# Supplementary Note: A Nanobody at the Proline Loop of a VOC Domain-Containing Protein

## The site and the starting binder

The most distinctive residue of this site is a proline on an exposed loop, flanked by a tyrosine and approached by binder side chains from several directions. It belongs to a VOC domain-containing protein, and the binder is a nanobody. Structures and outcomes alike are computed: the direction of every change in binding is a prediction that no measurement has confirmed.

Target sequence, possibly one domain of the full protein: MHVPEGFGVVTPYIFADGAEKYVRFLEAAFDAREIGRSMAPNGRIANCQLQFSVTTIMISEASEQFPATRAAHYLYVADADAAMAKAVQAGAEKIMDVGDMPYGDRQGGVRDPAGNIWWVSQRLTDEPYF

Starting nanobody sequence: QVQLVESGGGLVQAGGSLRLSCTASGRTFSIFLMAWFRQAPGKERDRVSAINRSGSRTWYHDSVKGRFTISRDNAKNTVYLQMNSLKPEDTAVYYCAAAAVEPGSPNPFSSYWGQGTQVTVSS

In silico complex, binder last:
């Protein structure tokens, strides 16, 4: 079995209304880096690959057949305060203030302009959850 | 939907001991990971210790390892923090906290907090 470098056996694939703008938001908010793209004949993104550190996700322009997706994501970061500030500055709406949580994370939360949720979490311990 | 009430705080001399208790009401206690936090004046609230749902796994901040012991009694809906060899730097308001998975919540880890109990360690 072959999985491209940086991809997972399960790789998230987000369909977004206005995918070009959403890609720029993800780069500004979370330091995602575009590593490749293909375009449809109508000039809309057919597939865009964004790398978050060592992992990759894919973005496509939504369509009638494949409408915009909605999901919640758990994003592990090295510094929750800095990551939250950057996400809000890039246009995300804060839905939870950064704080230390009983389960061992320093965590905040945002809703992004596409309506997706990102729990921005700095894991402070190597213990399992629960 | 769950209420947490701490007790057992007070004034103690350095080297002394205190036992904090936190009693939960309103929901089944055994579904919660429980934690103790403390907040000294002018400081952020810090995680001191935690215990998983069954009590089989515990965690301690380095500043309290060997001195503090967390335990729970699920039949009494109570979590405890035994604090031995207390130091003036342990002076803080101590908070009980709980976390559980909430079905249908966008954040699967809901958190609940007590109102705190004062611990003062004099030299």
């Amino acid at each position: 079995m072959h999985v491209p470098e940086g991809f997972g056996v399960v790789t998230p694939y987000i369909f977004a209304d206005g995918a070009e703008k959403y890609v720029r938001f993800l780069e500004a908010a979370f330091d995602a880096r575009e590593i490749g793209r293909s375009m449809a004949p109508n000039g809309r993104i057919a597939n865009c690959q964004l790398q978050f550190s060592v992992t990759t996700i894919m973005i496509s322009e939504a369509s009638e057949q494949f409408p915009a997706t909605r999901a919640a994501h758990y994003l592990y970061v090295a510094d929750a305060d800095a990551a939250m500030a950057k996400a809000v500055q890039a246009g995300a709406e804060k839905i939870m203030d950064v704080g230390d949580m009983p389960y061992g994370d320093r965590q905040g939360g945002v809703r992004d302009p596409a309506g997706n949720i990102w729990w921005v979490s700095q894991r402070l311990t190597d213990e399992p959850y629960f | 939907q769950v209420q947490l009430v701490e007790s057992g705080g007070g004034l103690v001399q350095a080297g002394g001991s205190l036992r904090l208790s936190c009693t939960a009401s309103g929901r089944t206690f055994s579904i919660f990971l429980m934690a103790w936090f403390r907040q000294a004046p002018g400081k952020e609230r810090d995680r001191v210790s935690a215990i998983n749902r069954s009590g089989s796994r515990t965690w301690y901040h380095d500043s309290v390892k060997g001195r503090f012991t967390i335990s729970r009694d699920n039949a009494k809906n109570t979590v405890y923090l035994q604090m031995n060899s207390l130091k003036p730097e342990d002076t803080a308001v101590y908070y009980c906290a709980a976390a559980a998975v909430e079905p249908g919540s966008p954040n699967p880890f809901s958190s609940y907090w007590g109102q705190g109990t004062q611990v003062t360690v004099s030299s």

Numbering runs sequentially along each chain, so the nanobody positions do not follow an antibody scheme.

The proline is target Pro102. In the starting model it is lined by binder Leu33 and Ala35 from CDR1, Ala97, Ala99 and Ser111 from CDR3, and the framework residues Phe37 and Trp113. Binder Arg47 also hydrogen-bonds to its backbone. Beyond it lies an aromatic patch, target Tyr103, Tyr129 and Phe130, covered mainly by binder Phe109. Two salt bridges sit further out: binder Glu44 with target Arg106, and binder Arg57 with target Glu127. At the far end of CDR3, binder Asn107 rests against target Trp119. One feature is unfavorable on its face, since binder Asp46 lies close to target Asp100 and both are negative.

## The CDR1 edge and the tip of CDR3

The first design edits CDR1. Under Phe29 to Glu, the predicted affinity of this binder moves upward, and by a large margin. Residue 29 has no steady contact with the target as Phe or as Glu, so any effect is indirect. The visible change is at neighboring Phe32, which now lies against target Tyr103, Tyr129 and Phe130. In exchange, Leu33 loosens from Pro102 and Phe130, and Arg53 leaves Phe130. The added aromatic contact from Phe32 plausibly accounts for the gain, although the contacts do not show how residue 29 brings it about. Glu29 is carried forward into the baseline.

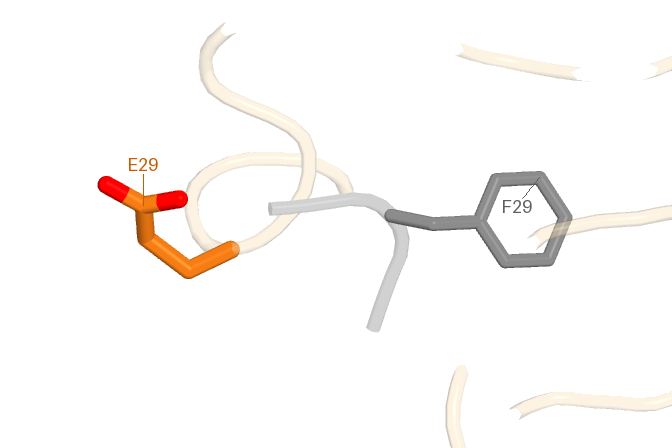
Close-up of Phe29 to Glu, with the old side chain in gray, the new one in orange and target residues in blue wherever they come close enough to be drawn, which none does here. In every panel, a dashed line is a polar contact in that particular model; the text goes by what most predictions agree on, which may be fewer bonds.

The next design changes CDR2 and CDR3 together. The Ser56 to Thr, Val101 to Leu and Asn107 to Gly variant is thought to leave this binder less able to bind the target. Residue 56 touches nothing before or after, and Leu101 keeps Val101's contact with target Phe130. Gly107, with no side chain, only grazes target Trp119 and Gln107, where Asn107 sits firmly against Trp119. Elsewhere Leu33 regains Pro102, while Phe32 loses Tyr103. That lost aromatic contact may contribute, but three edits arrive at once and none can be singled out. The baseline is unchanged.

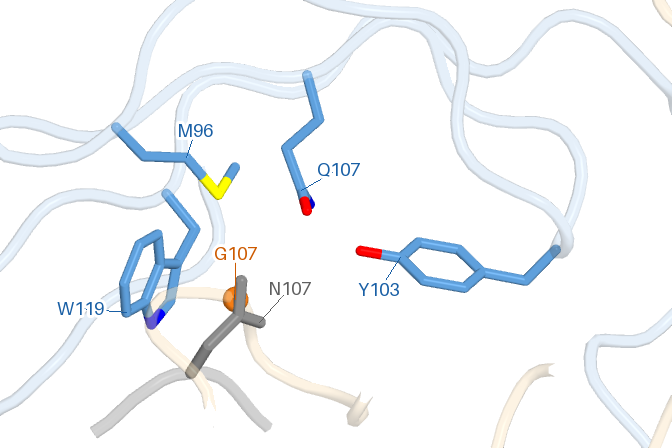
Close-up of Asn107 to Gly, with target Met96, Tyr103, Gln107 and Trp119 drawn.

The following design edits three small residues near the proline. Carrying Ala35 to Ser, Ala98 to Ser and Ala99 to Val, the binder is predicted to attach to the target far less firmly. In the baseline, Ala35 and Ala98 lightly touch Pro102, and Ala99 sits against both Pro102 and Tyr103. The edited complex is not modelled with confidence, so its new contacts cannot be read. A likely reason is that the added polarity and bulk suit this close-packed surface poorly, though the edits are not separated. None is kept.

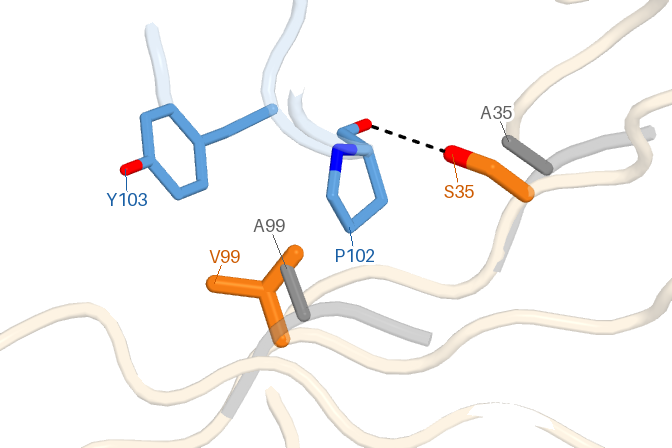
Close-up of Ala99 to Val and Ala35 to Ser, with target Pro102 and Tyr103 drawn.

A single edit returns to the tip of CDR3. Following Asn107 to Val, this binder is predicted to bind the target less tightly. Val107 still rests against target Trp119, as Asn107 does, and the model even gains contacts from Leu33 to Pro102 and from Trp59 to Glu127. The contacts therefore do not explain the drop. Asn107 stays in the baseline.

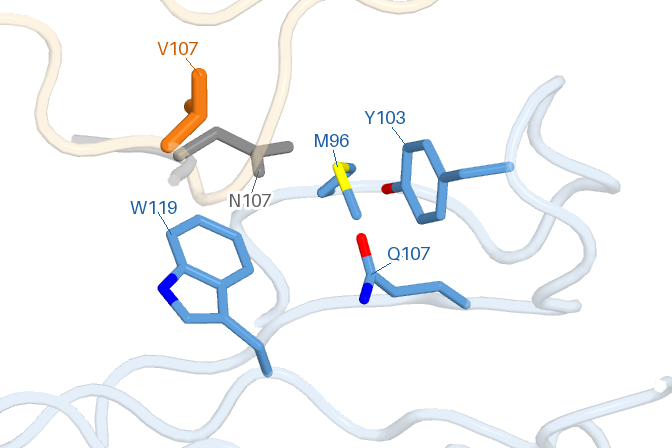
Close-up of Asn107 to Val, with target Met96, Tyr103, Gln107 and Trp119 drawn.

## The aromatic patch and the CDR2 arm

The next design pairs an edit in CDR1 with one in CDR2. Our model suggests that Phe32 to Tyr with Asn52 to Ser hinders recognition of the target. Phe32 covers Tyr103, Tyr129 and Phe130, whereas Tyr32 only brushes Tyr103. Ser52 does settle against Phe130, which Asn52 merely skims, and Leu33 gains Pro102 and Tyr103. Arg57, however, gives up its salt bridge with Glu127 and its contact with Pro128 as it moves to Phe130, and Ala99 leaves Tyr103. Reduced aromatic cover and a lost charge pair together fit the decline, without showing which edit is responsible. Both edits are dropped.

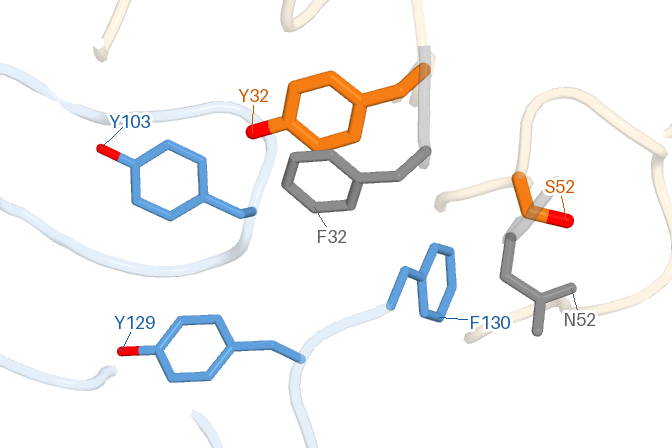
Close-up of Phe32 to Tyr and Asn52 to Ser, with target Tyr103, Tyr129 and Phe130 drawn.

Another pair again joins CDR2 to CDR3. Relative to the baseline, Asn52 to Asp with Ala98 to His probably binds much worse. Asp52 loses the light touch that Asn52 has on Phe130, while His98 stays near Pro102 no more firmly than Ala98 does. Trp59 gains Glu127, but Arg57 loses its salt bridge with that same residue, and Pro108 leaves target Tyr74. The missing charge pair is consistent with the fall, but the two edits remain entangled. The baseline stands.

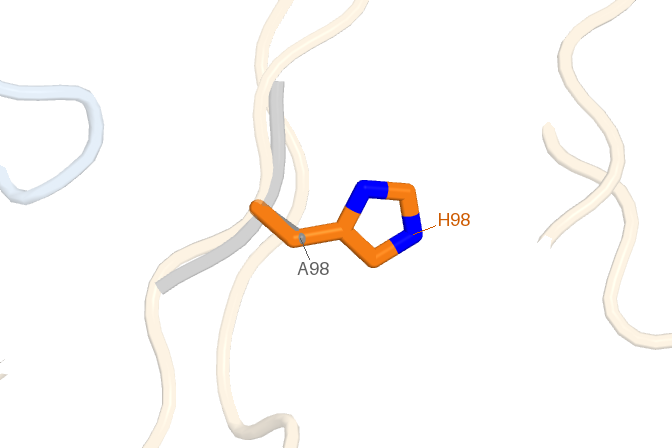
Close-up of Ala98 to His, where no target residue is close enough to be drawn.

The next design edits the far half of CDR3. Under Pro108 to Lys and Ser111 to Ala, the predicted affinity of this binder moves downward. Pro108 sits against Tyr74; Lys108 instead hydrogen-bonds to the backbone of target Ile95 and lies along Met96. Ala111 keeps Pro102 and adds Met101. The whole pose shifts, however. Leu33 gains Pro102, Arg45 forms a salt bridge with Asp100 and Arg57 reaches Phe130, while Phe32 loses Tyr129, Arg47 loses Gly104 and Arg57 loses its salt bridge with Glu127. The new polar contacts apparently do not repay what the shift costs. Neither edit is kept.

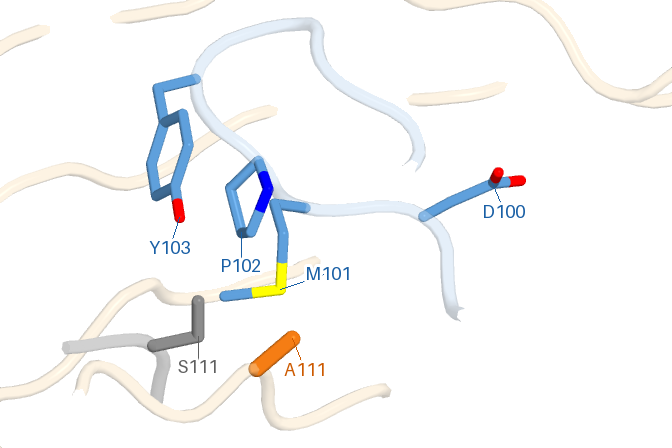
Close-up of Ser111 to Ala, with target Asp100, Met101, Pro102 and Tyr103 drawn.

Two charged residues come next. The Leu33 to Arg and Ala99 to Glu variant is thought to leave this binder far less able to bind the target. Leu33 lightly touches Pro102, Tyr103 and Tyr129, and Ala99 sits against Pro102 and Tyr103. With both replaced, the model no longer places the binder reliably. Long, charged side chains are probably a poor match for a largely nonpolar surface already filled by small or greasy ones, although the pair leaves each share unknown. The baseline is unchanged.

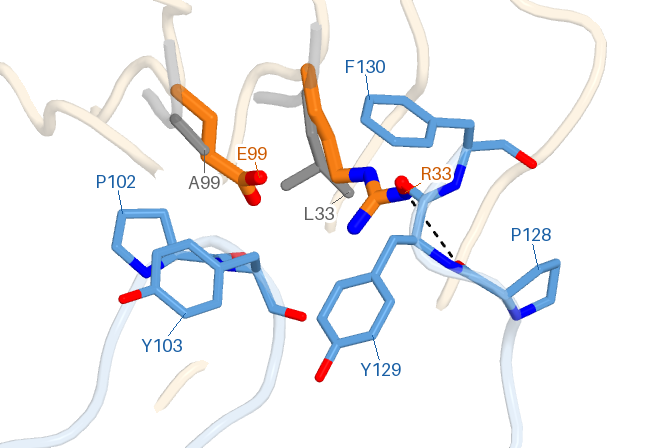
Close-up of Leu33 to Arg and Ala99 to Glu, with target Pro102, Tyr103, Pro128, Tyr129 and Phe130 drawn.

Two neighbors in CDR1 change next. Carrying Phe32 to Tyr and Leu33 to Ala, the binder is predicted to attach to the target far less firmly. Phe32 supplies the contacts with Tyr103, Tyr129 and Phe130, and Leu33 adds its light touches beside them. No trustworthy arrangement emerges for the edited pair. Adding a polar hydroxyl while trimming a greasy side chain plausibly weakens this nonpolar patch, but the edits cannot be told apart. Phe32 and Leu33 stay.

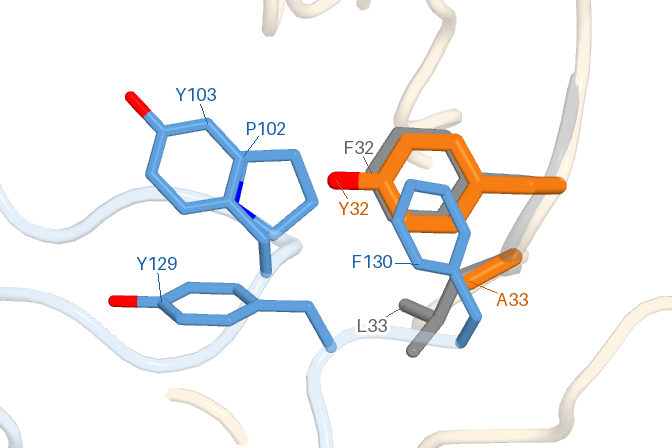
Close-up of Phe32 to Tyr and Leu33 to Ala, with target Pro102, Tyr103, Tyr129 and Phe130 drawn.

The next design spans all three CDRs. Following Leu33 to Val, Arg57 to Trp and Asn107 to Gly, this binder is predicted to bind the target more tightly. Val33 keeps light contact with Pro102 and Tyr129, and Gly107 only grazes Trp119. Trp57 gives up Arg57's salt bridge but covers Glu127 and Pro128, and its side chain hydrogen-bonds to the backbone of Phe130. Asn52 now rests against Phe130 and Trp59 against Glu127. The broad aromatic face of Trp57 is a plausible source of the gain, though no variant tests it alone. All three edits join Glu29 in the baseline.

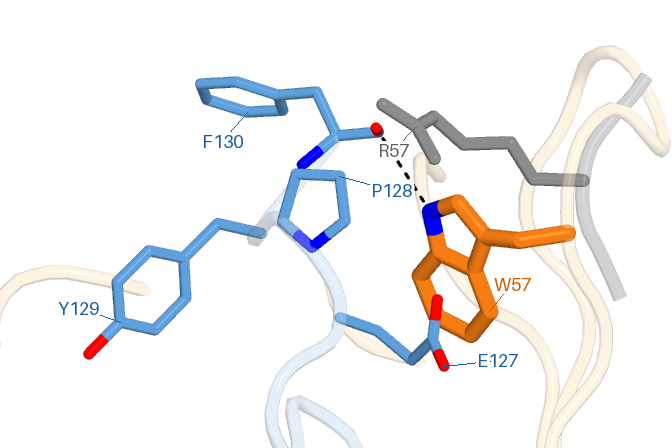
Close-up of Arg57 to Trp, with target Glu127, Pro128, Tyr129 and Phe130 drawn.

## The small residues around Pro102

From this baseline, one design edits both sides of the proline. Our model suggests that Val33 to Ile with Ala97 to Asn strongly hinders recognition of the target. Val33 touches Pro102 and Tyr129 lightly, while Ala97 sits squarely against Pro102. The edited interface cannot be modelled with confidence. Asn97 places a larger, polar group beside the proline, a likely but unisolated cause. Both edits are left out.

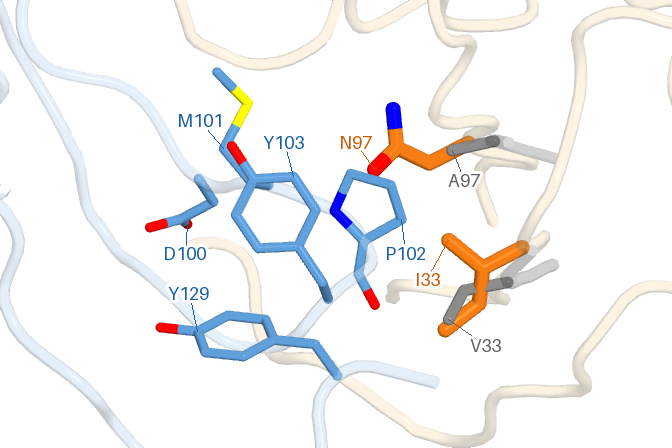
Close-up of Val33 to Ile and Ala97 to Asn, with target Asp100, Met101, Pro102, Tyr103 and Tyr129 drawn.

The next design tests residue 97 alone. Relative to the baseline, Ala97 to Leu probably binds much worse. Ala97's contact with Pro102 has no dependable replacement in the new model. Leu is nonpolar like Ala but considerably larger, so bulk itself appears poorly tolerated here. Ala97 stays.

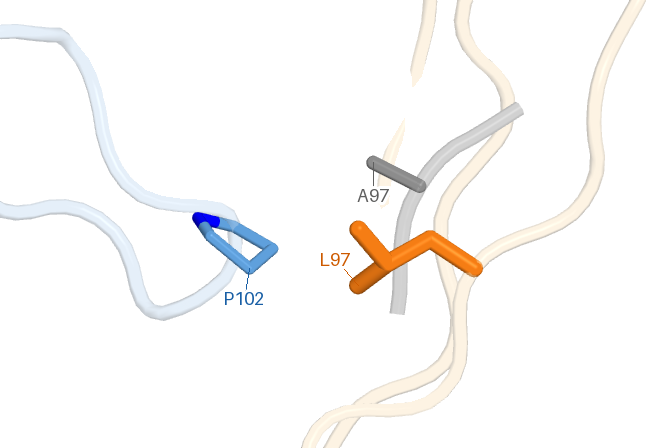
Close-up of Ala97 to Leu, with target Pro102 drawn.

Three CDR3 residues then change together. Under Ala97 to Val, Gly107 to Phe and Phe109 to Tyr, the predicted affinity of this binder moves sharply downward. Val97 still meets Pro102, and Val33 now does too. Phe107 takes up Tyr103 and Tyr129, while Tyr109 leaves those residues and Phe130 to rest against Trp119 and hydrogen-bond to the backbone of Ile95. Contacts are exchanged more than lost, so they do not explain so large a fall; added bulk at residue 97 is one suspect. The baseline holds.

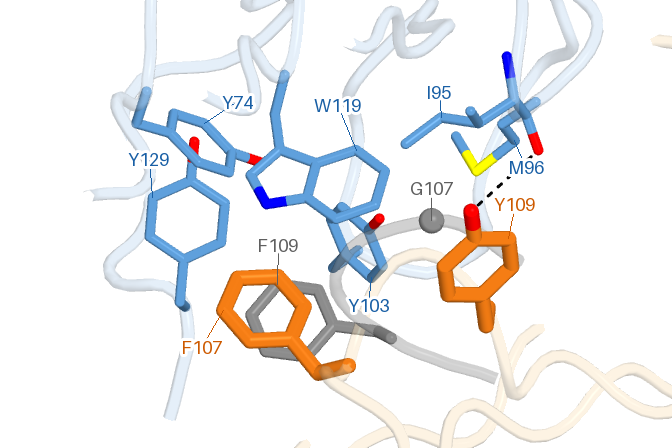
Close-up of Phe109 to Tyr and Gly107 to Phe, with target Tyr74, Ile95, Met96, Tyr103, Trp119 and Tyr129 drawn.

A further design works on either flank of Pro102. The Ala35 to Gly and Ser111 to Tyr variant is thought to leave this binder far less able to bind the target. Gly35 has no side chain and gives up Ala35's contact with Pro102. Tyr111 keeps Ser111's contact there and adds Met101, yet Arg47 leaves Gly104, Trp59 leaves Glu127 and Ala99 leaves Pro102. Exchanging a small side chain for a large one at residue 111 may disturb its surroundings, but the pair is not resolved. Neither edit is adopted.

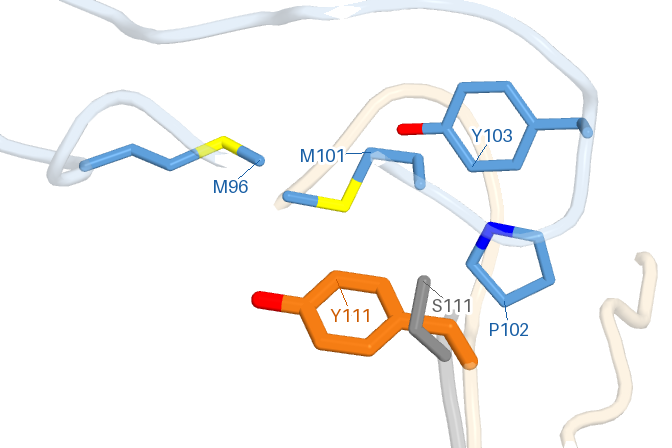
Close-up of Ser111 to Tyr, with target Met96, Met101, Pro102 and Tyr103 drawn.

## The outer turn of CDR3

This design edits the CDR3 turn. Carrying Val101 to Ala and Gly104 to Asp, the binder is predicted to attach to the target more firmly. Val101 only skims Phe130, and Ala101 loses even that; residue 104 has no steady contact as Gly or as Asp. Pro108 gains target Gln107, while Ala99 leaves Pro102 and Phe109 leaves Phe130. The contacts do not explain the improvement. Both edits enter the baseline.

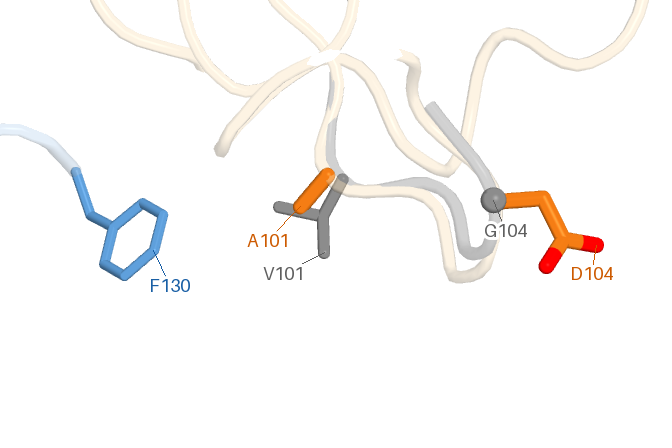
Close-up of Val101 to Ala and Gly104 to Asp, with target Phe130 drawn.

## The resulting interface

That design is the overall best, and its predicted binding is far better than the starting binder's. It carries Glu29, Val33, Trp57, Ala101, Asp104 and Gly107.

Best nanobody sequence: QVQLVESGGGLVQAGGSLRLSCTASGRTESIFVMAWFRQAPGKERDRVSAINRSGSWTWYHDSVKGRFTISRDNAKNTVYLQMNSLKPEDTAVYYCAAAAAEPDSPGPFSSYWGQGTQVTVSS

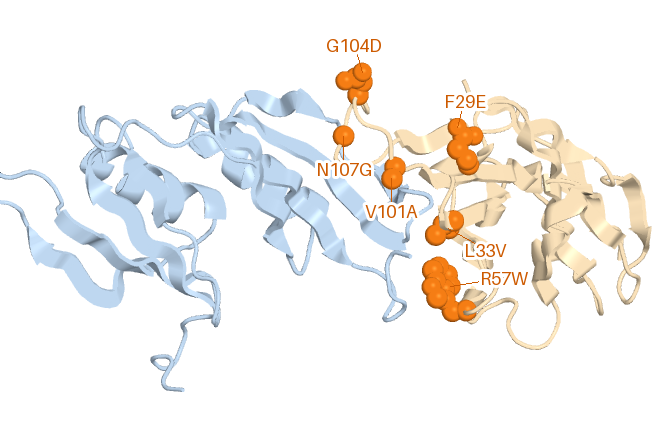
The whole final complex, with the target in pale blue, the binder in pale orange and the side chains that differ from the start as orange spheres.

## What this target wants from a binder

The predictions favor small residues around target Pro102. Ala97 is the clearest case: Leu alone is strongly disfavored, and Asn and Val fall in company. Ala35, Ala98 and Ala99 also look best left alone, though every edit there came with others.

Against Tyr103, Tyr129 and Phe130, the predictions favor a nonpolar aromatic at residue 32, since both designs with Tyr there decline, each alongside another edit. Residue 33 appears to suit a modest nonpolar side chain such as Val, and charge there is best avoided. Near Glu127 and Pro128, a broad aromatic at residue 57 looks promising but is not isolated.

At the CDR3 tip, Val107 is disfavored on its own, while Gly107 appears in one weaker and one stronger design, so its value depends on context. Finally, Glu29 improves the prediction alone without touching the target, a reminder that residues outside the contact surface also deserve testing.